The starting design was a nanobody against an antibiotic biosynthesis monooxygenase from Pseudomonadota. Every structure and every shift in binding described here was predicted, not measured.

Target sequence: MYAVIFRAKLRHLDDEYGEMAAKLRALAFESYHCLDFTALTEGDNEIAISYWSSLEDIKRWRDDPLHAEAQKIGAQRWYEHYQVEVVEVARRYQSS

Starting nanobody: QVQLVESGGGLVQAGGSLRLSCAASGRTDGIYFMGWFRQAPGKEREFVAVVYWSNGRTDYAHSVKGRFTISRDNAKNTVYLQMNSLKPEDTAVYYCAVLKELSSNAYRTYWGQGTQVTVSS

Co-folded model of the target and the binder:
């Protein structure tokens, strides 16, 4: 079990951001088998966390042409800066 | 929250067939897809098959395509996996999975307890 942690400081978010985020989310689930996703925005800070069963799926997702284009647009327009971490989940539990 | 009850696992000879079922109960609103993943000892959990709830579209891992068939009963929130032409390489714990949309920015997969499938040569 792996998580991808995205943290960004926002420059400017427009209507195209929401549309692209929704499109990428659907693509991650439908073509790359993303398992979980949560994103929160507070002020000019955004955190998005996704969960994956394998590093191979994360790599295929990272290399997706639409995802790569969205990262390029994000660096130019939406984010002042961002950070991505890929982590292995040592333990996981949840309330019912 | 959603609860998943799996059945149909067991021991079978190579070339044989099994049918798995998984029923979702409890909080069943927001289902995006239901499907199956599997995990062999010492390996990562891998995708097997999925059915999307809105339109009934299906998808399969390359390793099972043509041998496995996923189907659903929307009225019962149940999915089935018909596994034919089973191979020793199909030996794994099979997990039912449901992906729920909790909100526009939150999606979560819920898992069943898993059912063992053992294919002897």

Residues are numbered sequentially along each chain, not by an antibody scheme. The binder's CDR3 lay along a target strand, with Asn105, Tyr107 and Thr109 pairing backbone to backbone with target Ala39, Phe37 and Leu35, respectively. On a neighbouring helix, target Phe29 was surrounded by binder Tyr32, Leu99 and Tyr107, while target Glu30 met binder Tyr32, Tyr52 and Arg57. The framework contributed too, notably through Phe37 and Trp111 against target Leu35. This design was the first template, meaning the best design so far, from which each variant was made.

## Variant 1: Phe33→Val and Leu99→Phe

With Phe33→Val in CDR1 and Leu99→Phe in CDR3, predicted affinity was much lower. Leu99 had rested against target Phe29, which Phe33 only grazed, and the variant could not be placed reliably. A rigid ring at 99 may have crowded this spot, but the two changes were not separated.

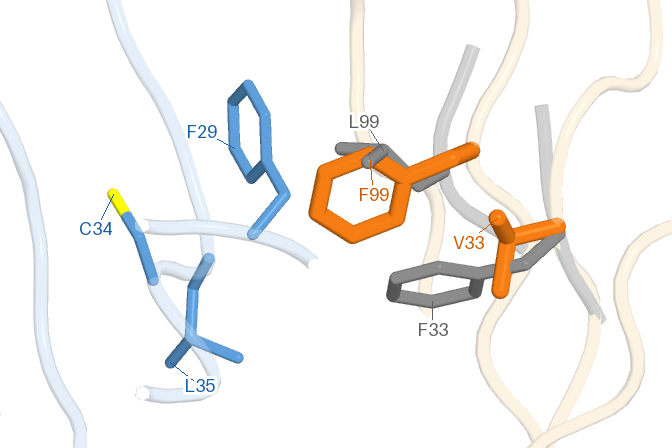
Phe33→Val and Leu99→Phe overlaid on the template pose, with old side chains gray, new ones orange, and target Phe29, Cys34 and Leu35 blue. Here and below, any dashes link polar atoms that lie close in one sampled model; the text follows the consensus of the predictions, so the two can differ.

## Variant 2: Ser104→Val

Ser104→Val in CDR3 left predicted affinity about the same, so serine stayed. Both residues hydrogen-bonded to target Arg25 through their backbone, which probably explains why the side chain mattered little here.

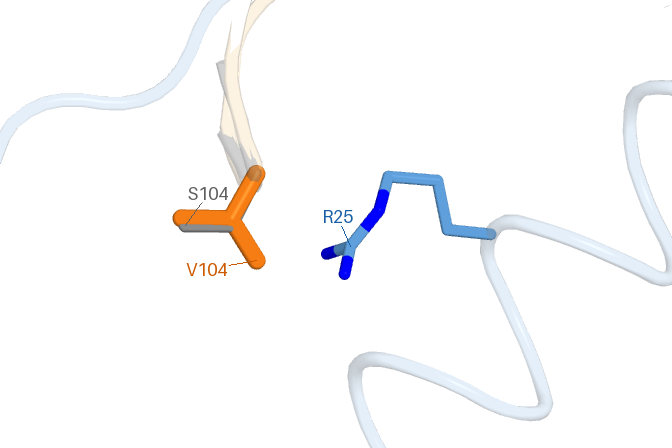
Ser104→Val beside target Arg25.

## Variant 3: Asn105→Tyr

Predicted affinity was lower after Asn105→Tyr in CDR3. Asparagine had nestled against target Ala39 and paired with its backbone; tyrosine gave no dependable pose. Its bulky ring may have fitted poorly where the chains ran so close.

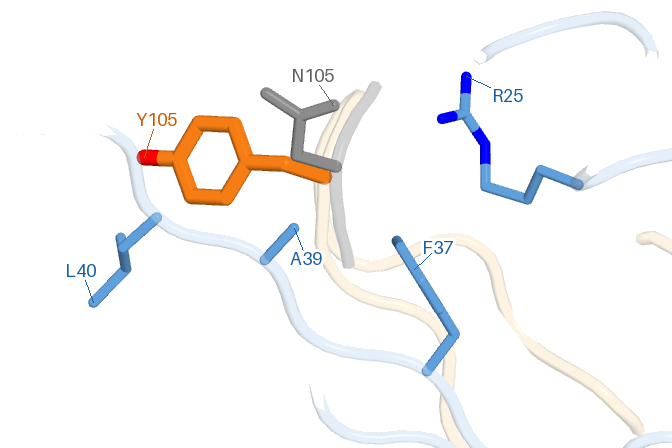
Asn105→Tyr among target Arg25, Phe37, Ala39 and Leu40.

## Variant 4: Tyr32→Arg

Tyr32→Arg in CDR1 lowered predicted affinity. Tyrosine had covered target Phe29 and Glu30 and hydrogen-bonded to the latter, whereas arginine left the placement uncertain. A positive charge near glutamate looks attractive, but apparently could not replace the aromatic surface.

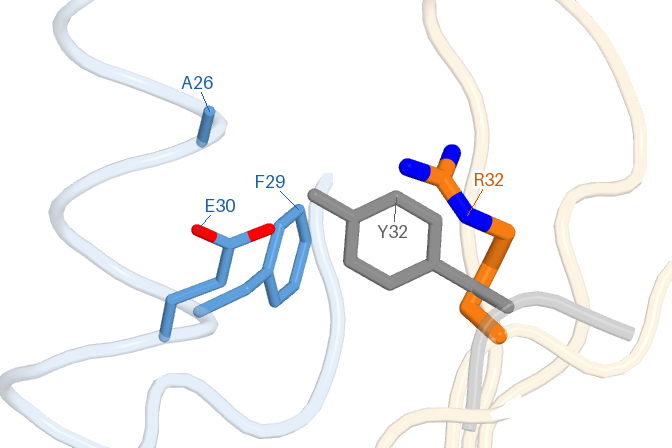
Tyr32→Arg near target Ala26, Phe29 and Glu30.

## Variant 5: Thr109→Ile

The CDR3 change Thr109→Ile gave far lower predicted affinity. Threonine had bonded through its backbone to target Leu35 and Asp36, while its side chain touched Leu35 and hydrogen-bonded to that residue's backbone. No convincing pose emerged for isoleucine, which is similarly branched but lacks the hydroxyl, suggesting that this group mattered.

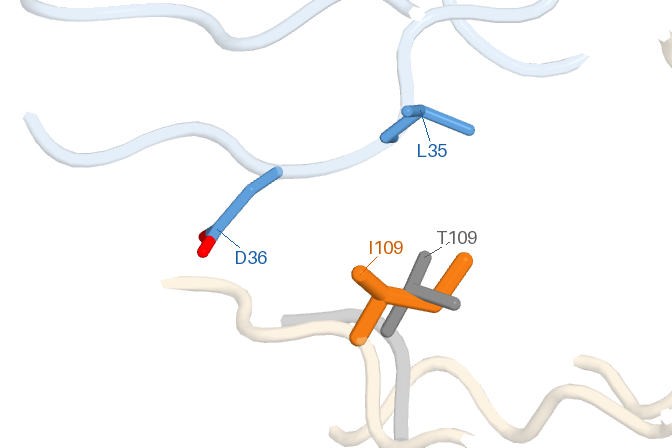
Thr109→Ile beside target Leu35 and Asp36.

## Variant 6: Arg57→Lys and Leu99→Phe

Combining Arg57→Lys in CDR2 with Leu99→Phe made predicted affinity much lower. Arg57 had formed a salt bridge with target Glu30, and Leu99 had contacted target Phe29; the new arrangement was too uncertain to read. Lysine preserves the charge, and Leu99→Phe also featured in variant 1, so suspicion fell on phenylalanine, though it was never tested alone.

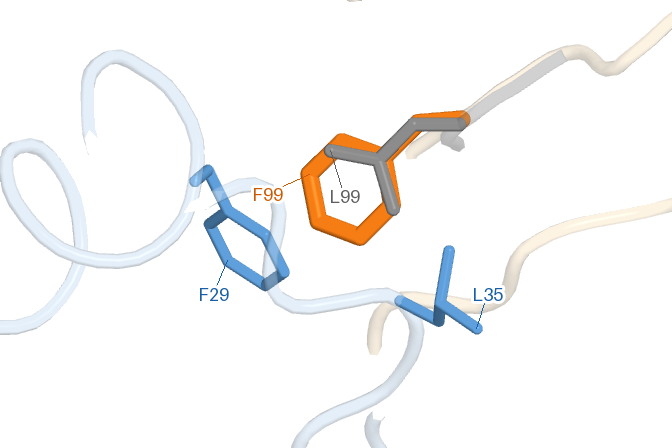
Leu99→Phe overlaid on the template pose near target Phe29 and Leu35.

## Variant 7: Asp59→Asn and Ala106→His

Predicted affinity was higher with Asp59→Asn in CDR2 and Ala106→His in CDR3, and this variant became the template. Asp59 had only brushed target Glu30 and His33, but asparagine hydrogen-bonded to the Glu30 backbone. Ala106 had skimmed target Phe37 and Thr38, but histidine lay against Thr38 and hydrogen-bonded to it. Binder Asn105 and Tyr107 also gained bonds to target Arg25.

Either change could have helped: one replaced a negative charge near glutamate with a hydrogen-bond donor, and the other reached a surface that alanine scarcely could.

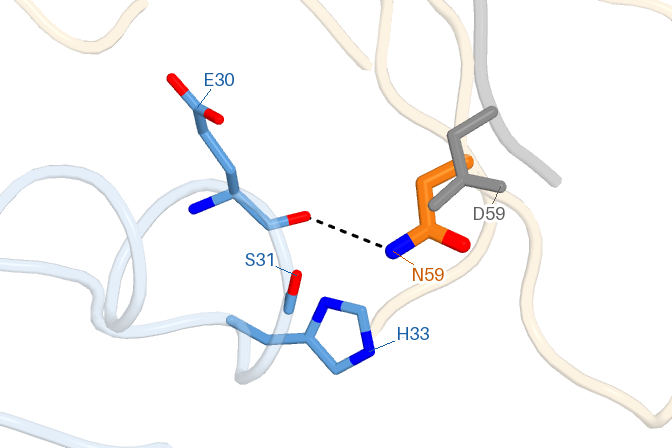
Asp59→Asn near target Glu30, Ser31 and His33.

## Variant 8: Asn59→Tyr and His106→Leu

Together, Asn59→Tyr and His106→Leu sharply lowered predicted affinity. They replaced the side chains that bonded to target Glu30 and Thr38, and no trustworthy pose remained. Losing those polar matches was a plausible cause, though neither change could be singled out.

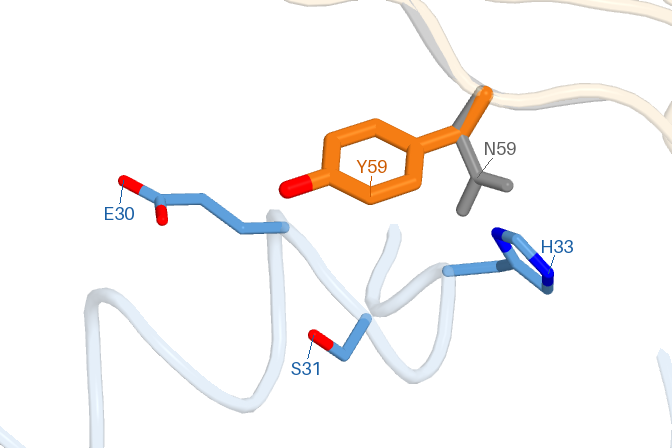
Asn59→Tyr overlaid on the template pose beside target Glu30, Ser31 and His33.

## Variant 9: Ser104→Pro

Ser104→Pro brought lower predicted affinity. In this template serine had no consistent target contact, and proline just reached target Ala39. The binder shifted: its Phe33 met target Phe29, but Tyr32 lost its contact with Phe29 and its bond to target Glu30, and framework Glu44 approached the like-charged target Asp57. Proline's constrained backbone may have reshaped the loop.

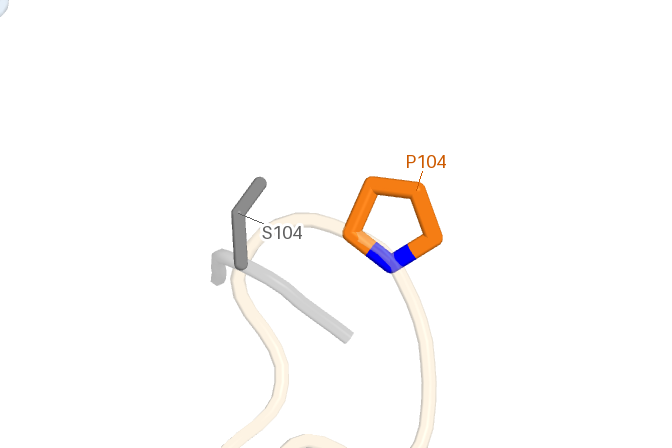
Ser104→Pro, with no target residue near enough to show.

## Variant 10: Leu99→Lys

With Leu99→Lys, predicted affinity was lower. Lysine kept the contact with target Phe29 and added hydrogen bonds to the backbone of target Cys34 and Leu35. However, the binder moved, losing the bonds from Tyr32 to target Glu30 and from Glu44 to target Tyr2. The local gains apparently did not repay the losses elsewhere.

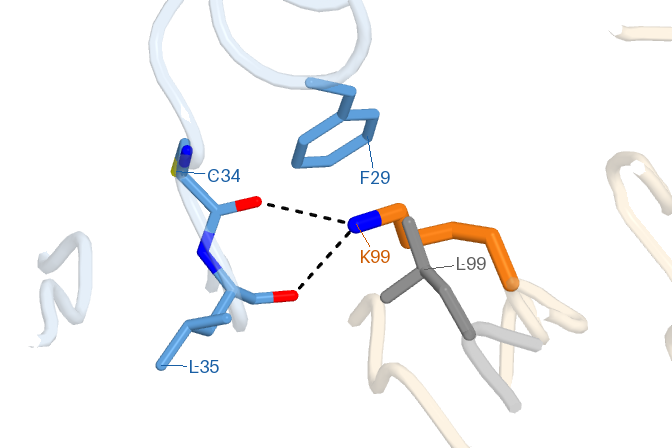
Leu99→Lys among target Phe29, Cys34 and Leu35.

## Variant 11: Asn105→Glu

Asn105→Glu made little difference to predicted affinity and was not kept. Glutamate preserved the contact and backbone pairing with target Ala39, although the hydrogen bond to target Arg25 disappeared, as did binder Arg108's bond to target Gln94. The backbone pairing seemed to be this position's more important job.

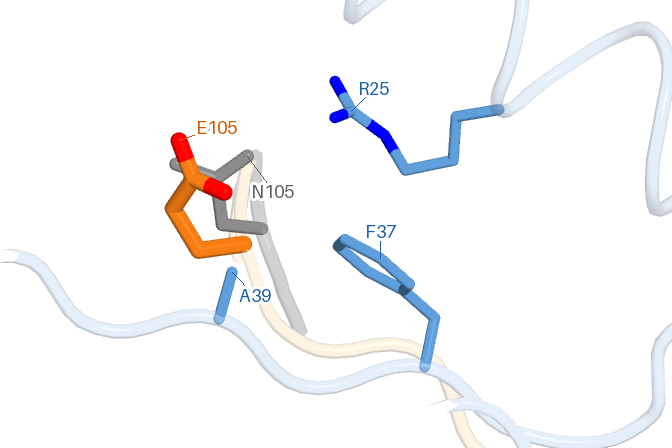
Asn105→Glu near target Arg25, Phe37 and Ala39.

## Variant 12: Leu99→Trp and Arg108→Tyr

Much lower predicted affinity followed the CDR3 pair Leu99→Trp and Arg108→Tyr. Leucine had touched target Phe29 and arginine had bonded to target Gln94, but the variant had no reliable placement. Crowding at 99 would fit the earlier phenylalanine results, although the change at 108 may have contributed.

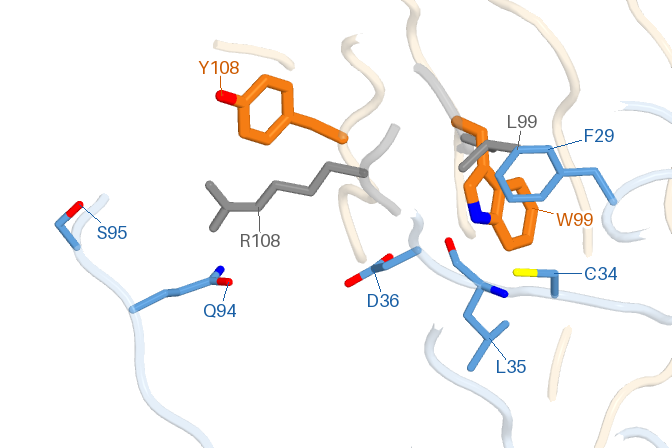
Leu99→Trp and Arg108→Tyr overlaid on the template pose near target Phe29, Leu35, Asp36 and Gln94.

## Variant 13: Leu99→Met

Predicted affinity came out lower for Leu99→Met. Methionine sat against target Phe29 as leucine had, so the contacts did not explain the difference.

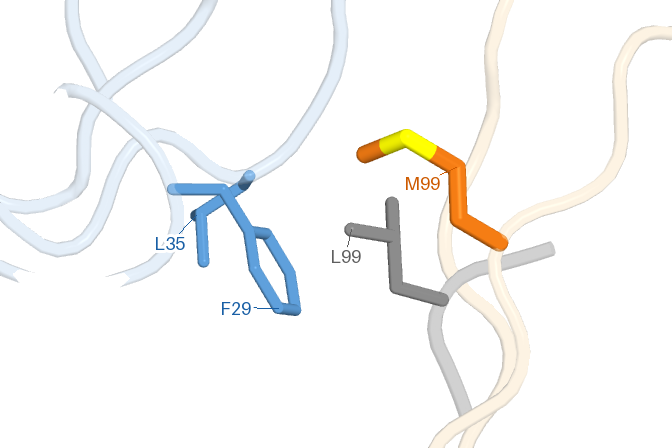
Leu99→Met beside target Phe29 and Leu35.

## Variant 14: Arg57→Trp

Arg57→Trp left predicted affinity far lower. Arginine had paired its charge with target Glu30, and with tryptophan the binder found no clear pose. The lost charge, the added bulk, or both may have been responsible.

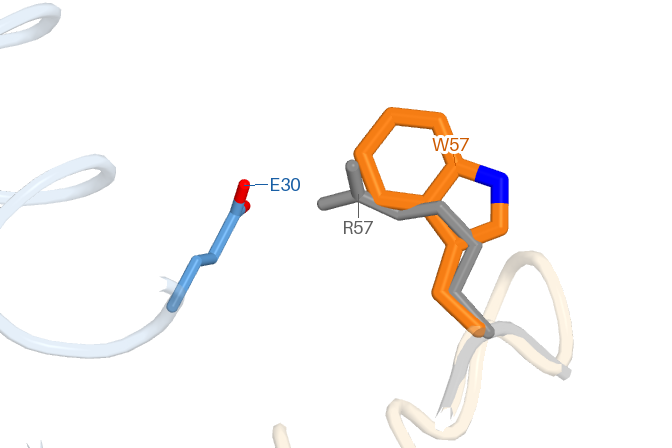
Arg57→Trp overlaid on the template pose beside target Glu30.

## Variant 15: Ser104→Thr

After Ser104→Thr, predicted affinity was lower. Serine had lacked a steady partner, and threonine merely grazed target Ala39. Meanwhile, binder Tyr32 lost its contact with target Phe29 and its bond to target Glu30, and binder Glu44 lost its bond to target Tyr2. The effect seemed indirect, and branching alone was a weak explanation, since the earlier template had tolerated valine.

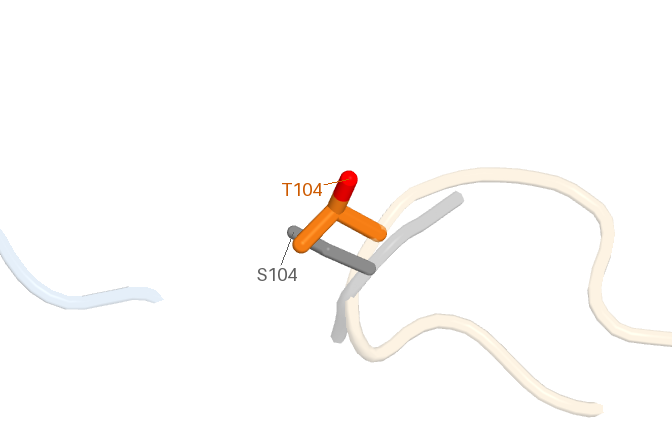
Ser104→Thr, with the template overlaid on the new pose and no target residue near enough to show.

## Variant 16: Tyr52→Leu

Tyr52→Leu in CDR2 gave higher predicted affinity and was carried into the template. Leucine stayed against target Glu30 but gave up tyrosine's hydrogen bonds to the backbone of target Phe29 and Glu30. Binder Phe33 now settled against Phe29. The smaller side chain may have allowed a better fit to the helix, outweighing the lost bonds.

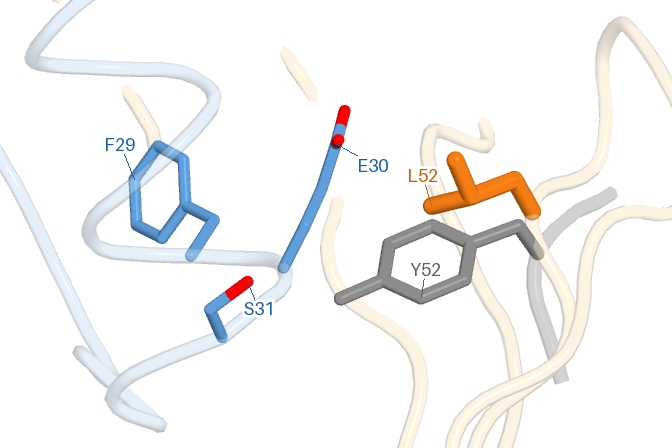
Tyr52→Leu near target Phe29, Glu30 and Ser31.

## Variant 17: Tyr107→His and Tyr110→Ser

For Tyr107→His with Tyr110→Ser, both in CDR3, predicted affinity was much lower. Histidine still touched target Phe29 and paired with the backbone of target Phe37, but lost tyrosine's packing against target Arg25 and Phe37 and its bond to Arg25. Position 110 lost only a glancing contact with target Gln94. The smaller ring at 107 was therefore the likelier cause, though it was not isolated.

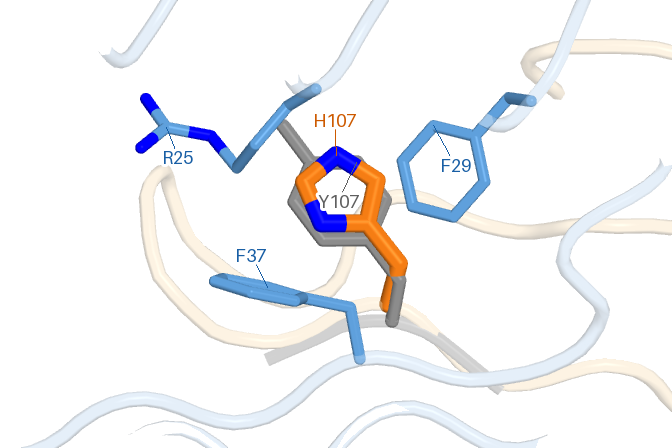
Tyr107→His among target Arg25, Phe29 and Phe37.

## Variant 18: Thr109→Asp

Thr109→Asp drove predicted affinity far lower. Threonine's close fit to target Leu35 and Asp36 gave way to an uncertain pose, perhaps partly through repulsion from Asp36. Together with the isoleucine result, this suggested a need for a small, neutral side chain bearing a hydroxyl.

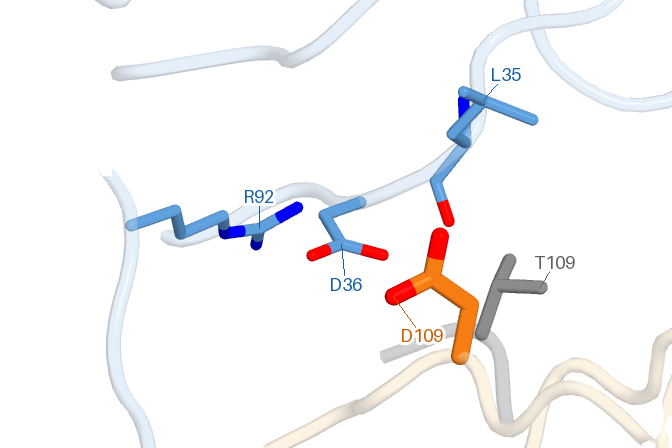
Thr109→Asp overlaid on the template pose near target Leu35, Asp36 and Arg92.

## Variant 19: Phe33→Ser

Predicted affinity was higher after Phe33→Ser, which was kept. Phenylalanine had leaned on target Phe29, whereas serine had no lasting target contact, and binder Asn105 lost its bond to target Arg25. These losses did not explain the improvement.

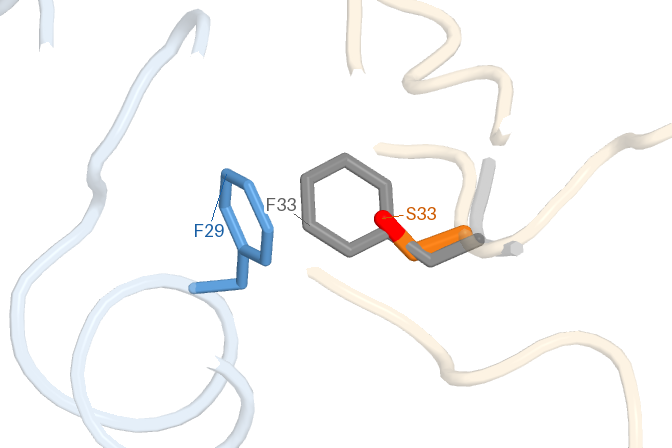
Phe33→Ser beside target Phe29.

## What the predictions favor

Variant 19 was the best design overall, carrying Phe33→Ser, Tyr52→Leu, Asp59→Asn and Ala106→His. Its predicted affinity was much higher than the starting design's, and its interface was modelled with moderate confidence.

Final nanobody: QVQLVESGGGLVQAGGSLRLSCAASGRTDGIYSMGWFRQAPGKEREFVAVVLWSNGRTNYAHSVKGRFTISRDNAKNTVYLQMNSLKPEDTAVYYCAVLKELSSNHYRTYWGQGTQVTVSS

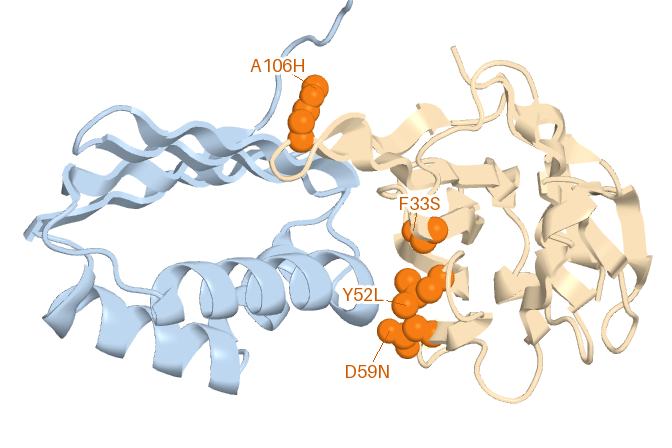
The final complex, with the target pale blue, the binder pale orange and the changed side chains as orange spheres.

The predictions favor a CDR3 paired with the target strand through binder positions 105, 107 and 109, with tyrosine's broad ring at 107 and threonine's hydroxyl at 109. Around target Phe29, they favor aromatic Tyr32 and compact, aliphatic Leu99. Near target Glu30 and Thr38, they favor hydrophobic Leu52 and the polar pair Asn59 and His106, whose benefit was seen only jointly. Small Ser33 is preferred to phenylalanine, and Arg57 to tryptophan, although its salt bridge was not among the final contacts. The framework contacts with target Tyr2, His33, Leu35, Ser53 and Ser54 were still present, but the residues making them were never varied.

The predictions argue against bulky rings at binder positions 57 and 105, and probably 99; against arginine at 32 and lysine or methionine at 99; against proline or threonine at 104; and against isoleucine or aspartate at 109. They also suggest that an added hydrogen bond is worth little if it unsettles the rest of the interface.